# Mutating a nanobody against a spider cystatin domain

Target, a cystatin domain-containing protein from spiders (Araneae), or one domain of it: MPGATGEVKEPDENIHQITKQVKNEVQSKTGLLFDEFEPVKYRSQLVNGTNYFIKVKLAPTQHLHLKVHKSVHSRVQENFGGDVILSAFQLNKKLDDELEYFQ

Starting nanobody (VHH): QWQLVESGGGLVQAGGSLRLSCTASGFTISSKFPAWYRQTAGNEREWVAFITSDGDGTYAKSVKGRFTISRDNAKNTVYLQMNSLKPEDTAVYYCATLGGNFYPGSSIHWGQGTPVTVSS

The site comprised target Lys29 and Thr30 on a helix, the following Gly31 and Leu32, a patch at Thr61 and Gln62, and a strand from Leu86 to Gln90 leading into a loop with Leu91, Asn92 and Lys94. Numbering is sequential along each chain, and residues belong to the nanobody unless assigned to the target.

Of the nanobody's three binding loops (CDRs), CDR3 initially paired its backbone with target Phe89 and Leu91, CDR1 met target Asn92, and CDR2 reached target Gln62 and Lys94. All structures and outcomes here were computational predictions, and none was measured. Each variant was made from the running best and compared with it.

## F33N/S53Y/T58P/G100A

F33N/S53Y/T58P/G100A left predicted affinity essentially unchanged. In CDR1, Asn33 replaced packing against target Asn92 with a hydrogen bond. In CDR2, Tyr53 engaged target Asn92 and Lys94, while Pro58 gave up a hydrogen bond to target Gln62. Ala100 preserved the CDR3 backbone pairing. Gains and losses may have cancelled, and the starting design remained the running best.

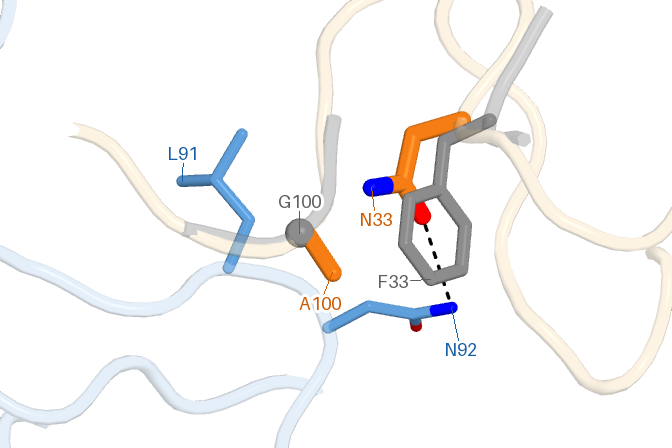
G100A and F33N beside target Leu91 and Asn92, with old side chains gray, new ones orange and target residues blue. Only one of the repeated predictions is pictured each time, with dashes for its possible hydrogen bonds; the discussion ignores those that don't recur across predictions.

## G100Q

G100Q increased predicted affinity and was carried forward. Like glycine, Gln100 paired its backbone with target Leu91, but its side-chain amide added a second hydrogen bond to that residue's backbone. Ser53 also settled against target Asn92. The extra bond plausibly secured CDR3 at the end of the strand.

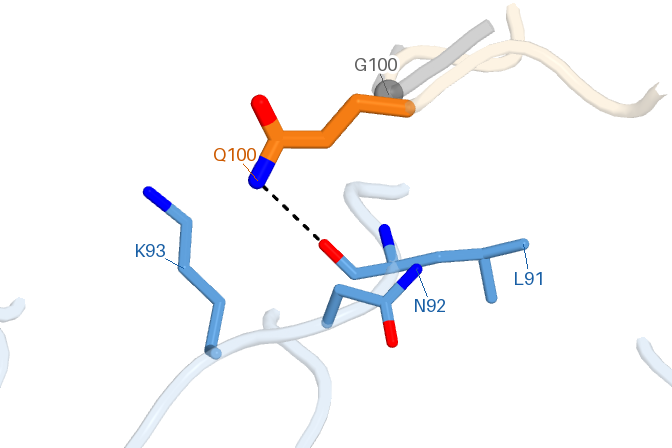
G100Q with target Leu91, Asn92 and Lys93.

## D54K/L98S/Y103L/P104H

D54K/L98S/Y103L/P104H was predicted to impair binding severely, and the nanobody could not be placed reliably. Previously, Asp54 had formed a salt bridge with target Lys94, Leu98 had rested against target Thr30, Leu32 and Leu91, and Tyr103 against target Ala88 and Gln103. Pro104 had only grazed target Ser87. Charge repulsion and lost hydrophobic packing were likely causes, though inseparable here.

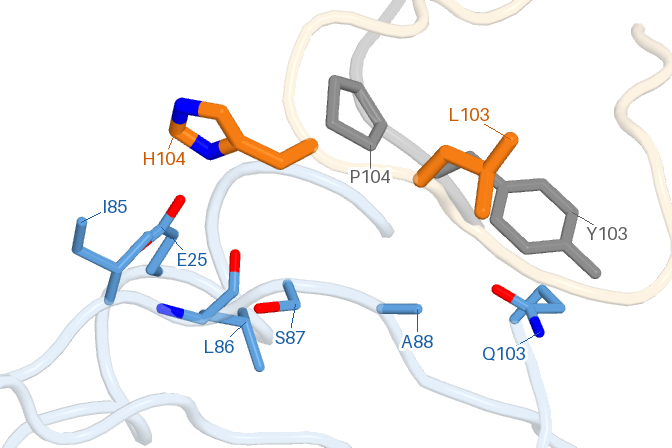
Y103L and P104H near target Ser87, Ala88 and Gln103.

## F102M

Predicted affinity decreased with F102M. In CDR3, the Phe102 ring had spanned target Thr30, Phe89 and Leu91. Methionine kept the latter two contacts and the backbone pairing but missed target Thr30. A new backbone hydrogen bond from Ser106 to target Lys29 apparently did not make up for the broad ring.

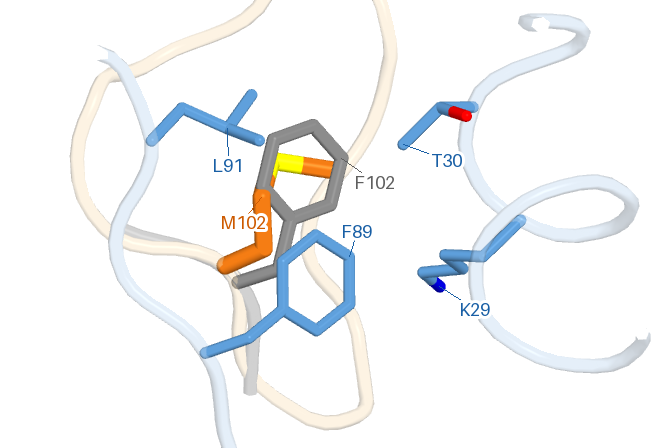
F102M among target Lys29, Thr30, Phe89 and Leu91.

## F50D/L98T/F102V

The modelled interface deteriorated sharply with F50D/L98T/F102V. Asp50 in CDR2 lost contact with target Leu32, Thr98 only brushed target Leu91, and Val102 no longer reached target Thr30 or Leu91. The nanobody shifted, breaking the hydrogen bond from framework Tyr37 to target Thr30. Shrinking three hydrophobic side chains probably removed too much packing to hold it in place.

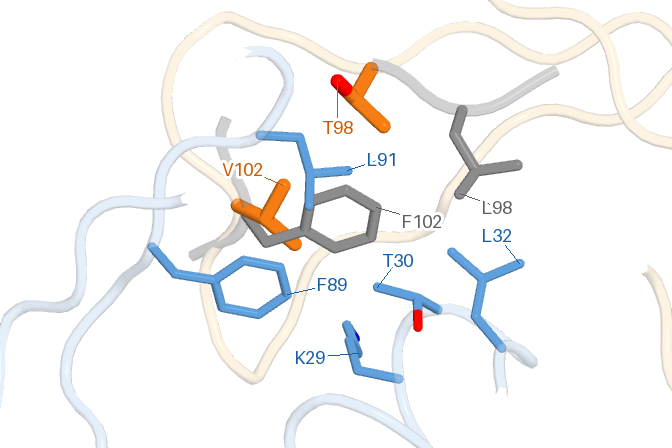
F102V and L98T with target Thr30, Leu32, Phe89 and Leu91.

## I108Q

I108Q was computed to be highly unfavorable. Ile108, late in CDR3, had lain against target Thr30, and with glutamine there no dependable binding geometry emerged. Threonine offers a methyl group for packing, which a branched hydrocarbon presumably suited better than a flexible amide.

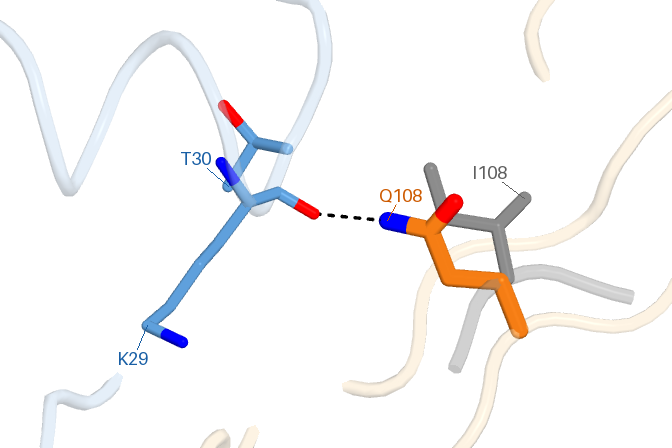
I108Q beside target Lys29 and Thr30.

## F102I

F102I was predicted to destabilize the complex. Isoleucine retained the packing and backbone hydrogen bond with target Phe89 but lost target Thr30 and Leu91. As with methionine, being hydrophobic seemed insufficient to replace a ring that bridged helix and strand.

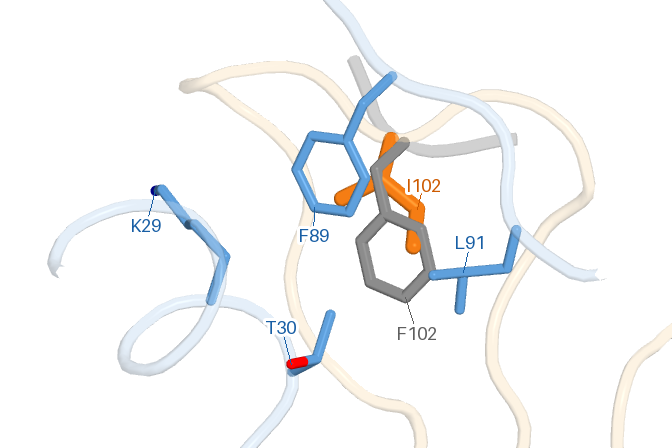
F102I with target Lys29, Thr30, Phe89 and Leu91.

## T58N/N101V/F102M/G105D

T58N/N101V/F102M/G105D improved the modelled interface and became the running best. In CDR2, Asn58 turned a marginal contact with target Gln62 into a hydrogen bond. In CDR3, Val101 exchanged a hydrogen bond to target Gln90 for packing against target Gln90 and Phe102, and Asp105 just reached target Lys29. Asp56 and Tyr103 gained hydrogen bonds to target Thr61 and Gln103, respectively, while Gln100 lost its side-chain bond.

Met102 contacted only target Phe89. Since F102M alone had been unfavorable, the other mutations probably compensated for it.

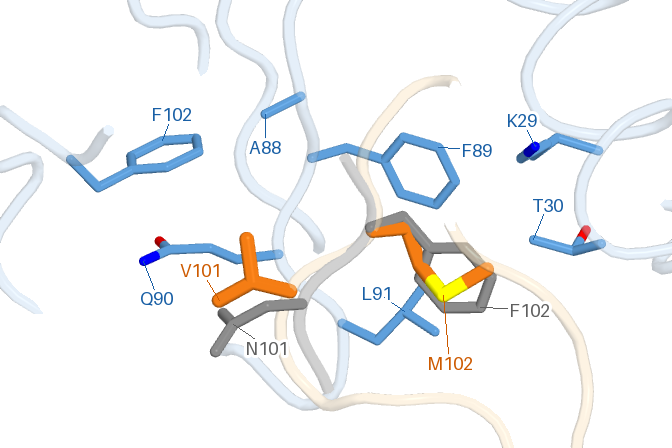
F102M and N101V near target Thr30, Phe89, Gln90, Leu91 and the target's own Phe102.

## S31D/K32E/G57T

S31D/K32E/G57T was predicted to improve binding, and all three mutations were kept. Glu32 in CDR1 and Thr57 in CDR2 formed hydrogen bonds to target Asn92 and Gln62, respectively, where contact had been faint. Position 31 still made no consistent contact. Both new bonds used the nanobody's backbone, so the benefit may have come from how the loops sat.

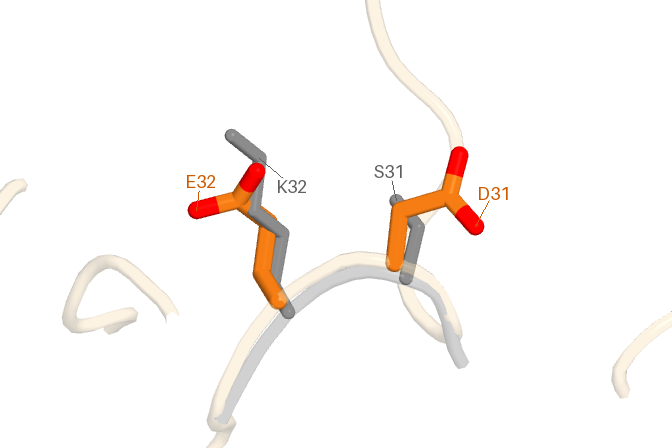
K32E and S31D, with no target residue close enough to be drawn.

## Q100E/V101T/I108P

Q100E/V101T/I108P lowered predicted affinity. Glu100 maintained the backbone pairing with target Leu91, and Thr101 still leaned on target Gln90. Pro108, however, only skimmed target Lys29 and Thr30. Losing the isoleucine packing was the most visible explanation, although the other mutations could have contributed.

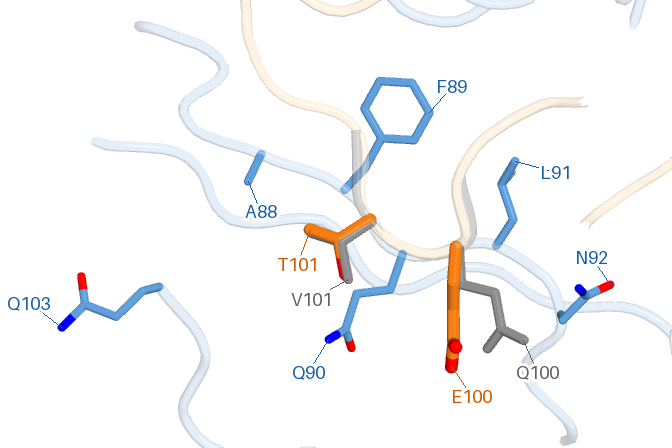
V101T and Q100E along target Phe89, Gln90, Leu91 and Asn92.

## F50L/N58G/L98K

Predicted affinity fell steeply with F50L/N58G/L98K, which gave no trustworthy model of the complex. Phe50 had covered target Leu32 and Gln62, Asn58 had bonded to target Gln62, and Leu98 had touched target Thr30 and Leu91. Placing a lysine charge in that largely nonpolar spot was probably costly, as was trimming the CDR2 side chains.

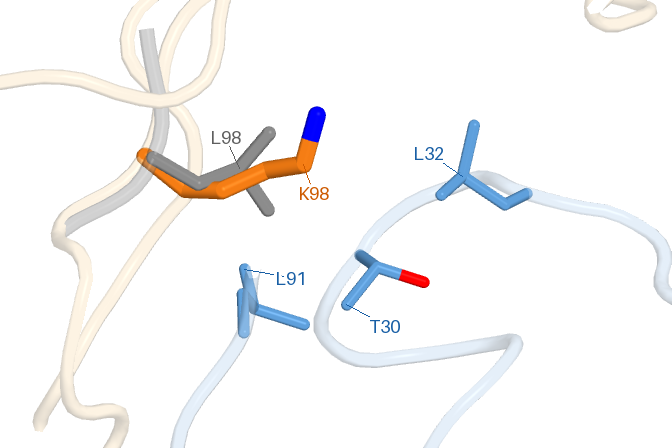
L98K among target Thr30, Leu32 and Leu91.

## I108H

I108H was predicted to destabilize the complex greatly. Histidine still packed against target Thr30, so the local contacts did not explain the drop. Farther away, Glu32, Phe33 and Phe50 lost contacts with target Asn92, Leu32 and Gln62, respectively. The polar ring may have altered how the nanobody was seated.

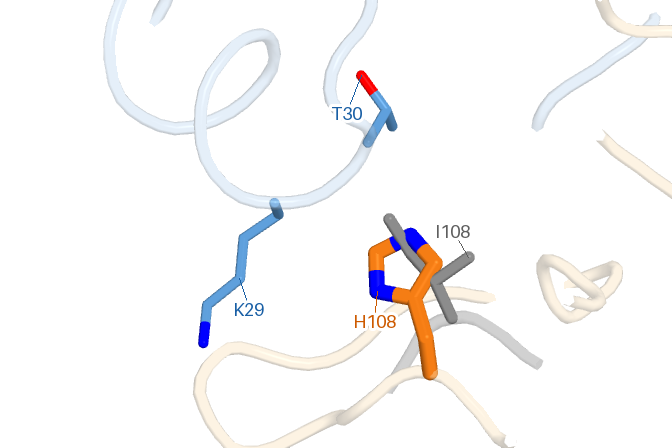
I108H next to target Lys29 and Thr30.

## F50V/T52I/N58P

The CDR2 mutations F50V/T52I/N58P were computed to be strongly unfavorable. All three positions let go of target Gln62: Val50 kept only target Leu32, Ile52 moved to target Asn92, and Pro58 had no steady partner. Asp56 gained a hydrogen bond to target Gln62, but this apparently could not replace the surrounding cluster. Glu32, Phe33 and Tyr37 also lost contacts.

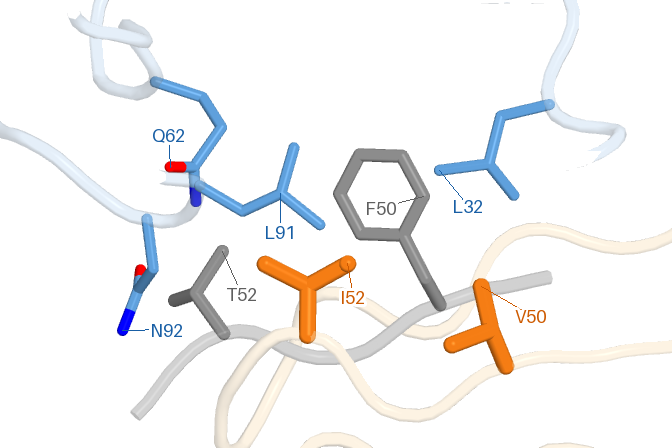
T52I and F50V with target Leu32, Gln62, Leu91 and Asn92.

## E32D/T52V/S53A/D56T

With E32D/T52V/S53A/D56T, the modelled interface deteriorated markedly. Positions 32 and 53 lost their backbone hydrogen bonds to target Asn92, Val52 left target Gln62 for Asn92, and Thr56 did not retain the bond to target Thr61. Thr57 also lost its bond to target Gln62. Together, these modest substitutions seemed to unravel the polar network of CDR1 and CDR2.

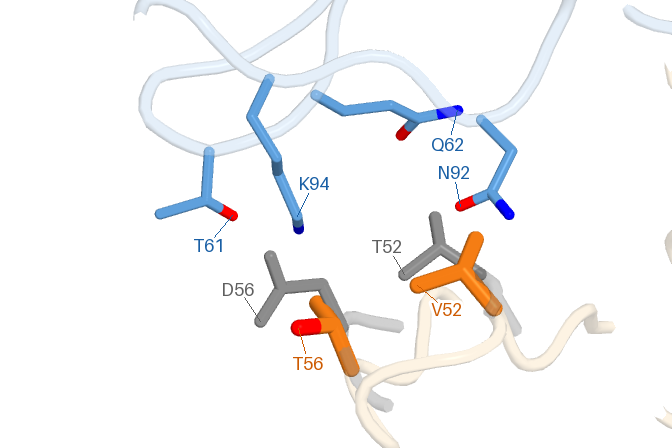
D56T and T52V near target Thr61, Gln62, Asn92 and Lys94.

## S53I/D56S/L98M

S53I/D56S/L98M was computed to be roughly neutral and was not kept. Ile53 preserved the contacts with target Asn92, and Ser56 hydrogen-bonded to target Gln62 instead of Thr61. Met98 met target Thr30 and Leu91 as leucine had, suggesting that another sizeable nonpolar side chain could serve there.

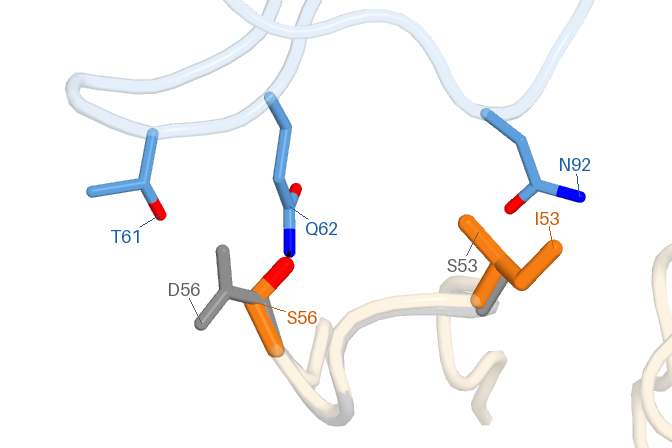
D56S and S53I beside target Thr61, Gln62 and Asn92.

## S53T/D54K/N58F/Y103F

S53T/D54K/N58F/Y103F caused a large decrease in predicted affinity and left the nanobody's placement uncertain. D54K again put a positive charge where aspartate had paired with target Lys94. The phenylalanines lacked the groups that had hydrogen-bonded to target Gln62 and Gln103, and Thr53 added a branch where serine had met target Asn92. Any of these could have contributed.

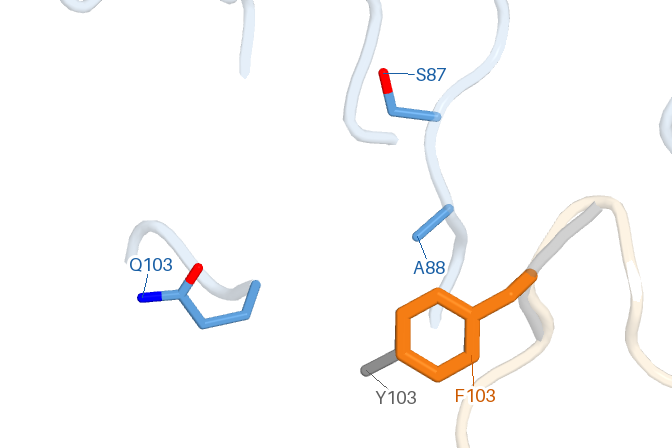
Y103F with target Ser87, Ala88 and Gln103.

## Y103G

Y103G was predicted to impair binding. Removing this CDR3 side chain eliminated packing against target Ala88 and Gln103 and a hydrogen bond to the latter's backbone. Val101 also came away from target Gln90. Glycine's backbone bonded to target Lys29, seemingly too little to replace a ring and its hydroxyl.

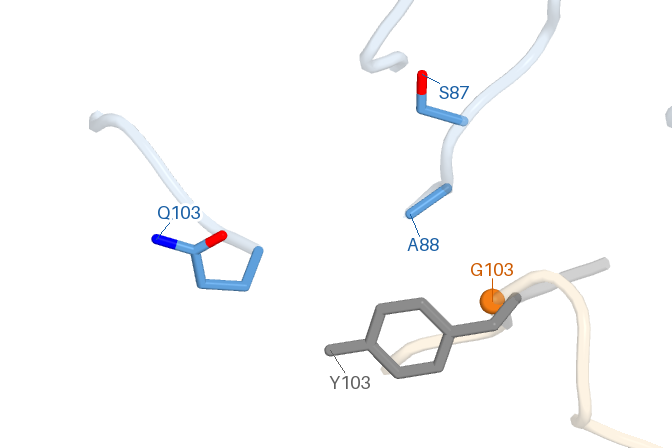
Y103G beside target Ser87, Ala88 and Gln103.

## D54S/Q100E/V101T/Y103G

D54S/Q100E/V101T/Y103G was computed to be very unfavorable. Ser54 lost the salt bridge to target Lys94, and Gly103 again traded the tyrosine contacts for a bond to target Lys29. Glu100 kept its backbone pairing, while Thr101 added a hydrogen bond to target Gln90. The drop exceeded that of Y103G alone, plausibly because of the missing salt bridge, though no variant isolated it.

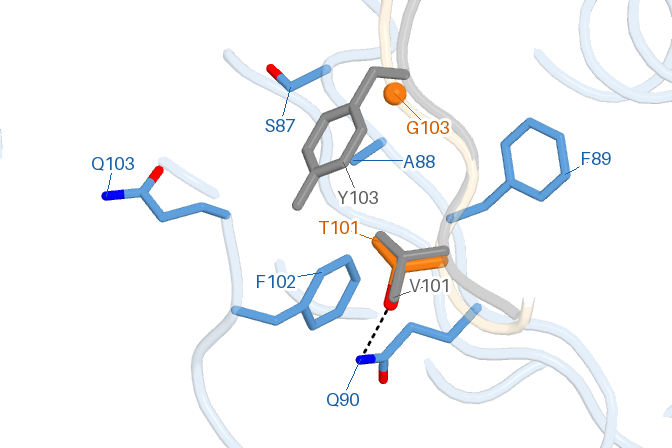
Y103G and V101T near target Ala88, Phe89, Gln90 and Gln103.

## F50H/Y103F/D105I/S106E

F50H/Y103F/D105I/S106E was predicted to weaken binding drastically, and no convincing arrangement of the complex was found. His50 made the ring facing target Leu32 more polar, and Phe103 lacked the hydroxyl that had bonded to target Gln103. Asp105 had lightly touched target Lys29, to which the Ser106 backbone had bonded. Without a reliable structure, the cause remained unresolved.

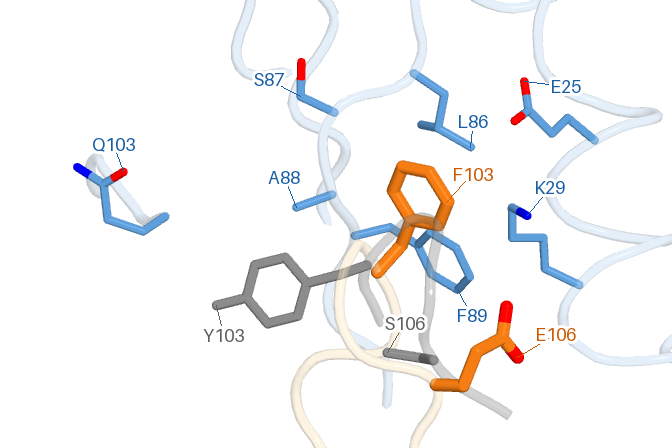
Y103F and S106E with target Glu25, Lys29, Ala88 and Gln103.

## The final design

The overall best design emerged from S31D/K32E/G57T and also carried G100Q and T58N/N101V/F102M/G105D. Its interface was modelled with confidence, and its predicted binding was far better than at the start.

Final sequence: QWQLVESGGGLVQAGGSLRLSCTASGFTISDEFPAWYRQTAGNEREWVAFITSDGDTNYAKSVKGRFTISRDNAKNTVYLQMNSLKPEDTAVYYCATLGQVMYPDSSIHWGQGTPVTVSS

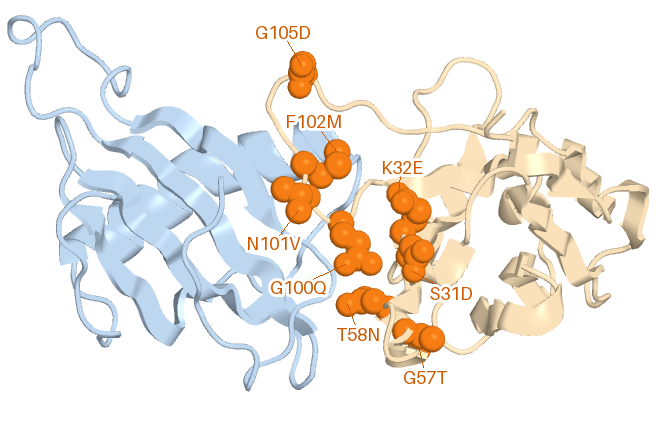
The final complex, with the target pale blue, the nanobody pale orange and side chains that differ from the start as orange spheres.

## What this target wants from a binder

The predictions favored hydrophobic cover for target Thr30, Leu32 and Leu91. The clearest evidence was for Ile108, where both polar single replacements were very damaging. Combined mutations also pointed to phenylalanine at 50 and leucine or methionine at 98, with Phe33, Tyr37 and Trp47 completing the patch.

Along the target strand, the models favored backbone pairing through positions 100 and 102, with glutamine at 100 and tyrosine at 103. Phenylalanine outperformed methionine and isoleucine at 102 in direct comparisons, although the final design carried methionine.

Around this core, the favored designs offered polar partners: Asp54 for target Lys94, Asp56, Thr57 and Asn58 for target Thr61 and Gln62, and the backbones of 32 and 53 for target Asn92. These preferences were less certain because they came from grouped mutations.

The predictions argued against polar residues at 108 and glycine at 103. With less certainty, they also disfavored smaller or polar residues at 50 and 98, lysine at 54, and stripping several contacts from target Gln62 at once.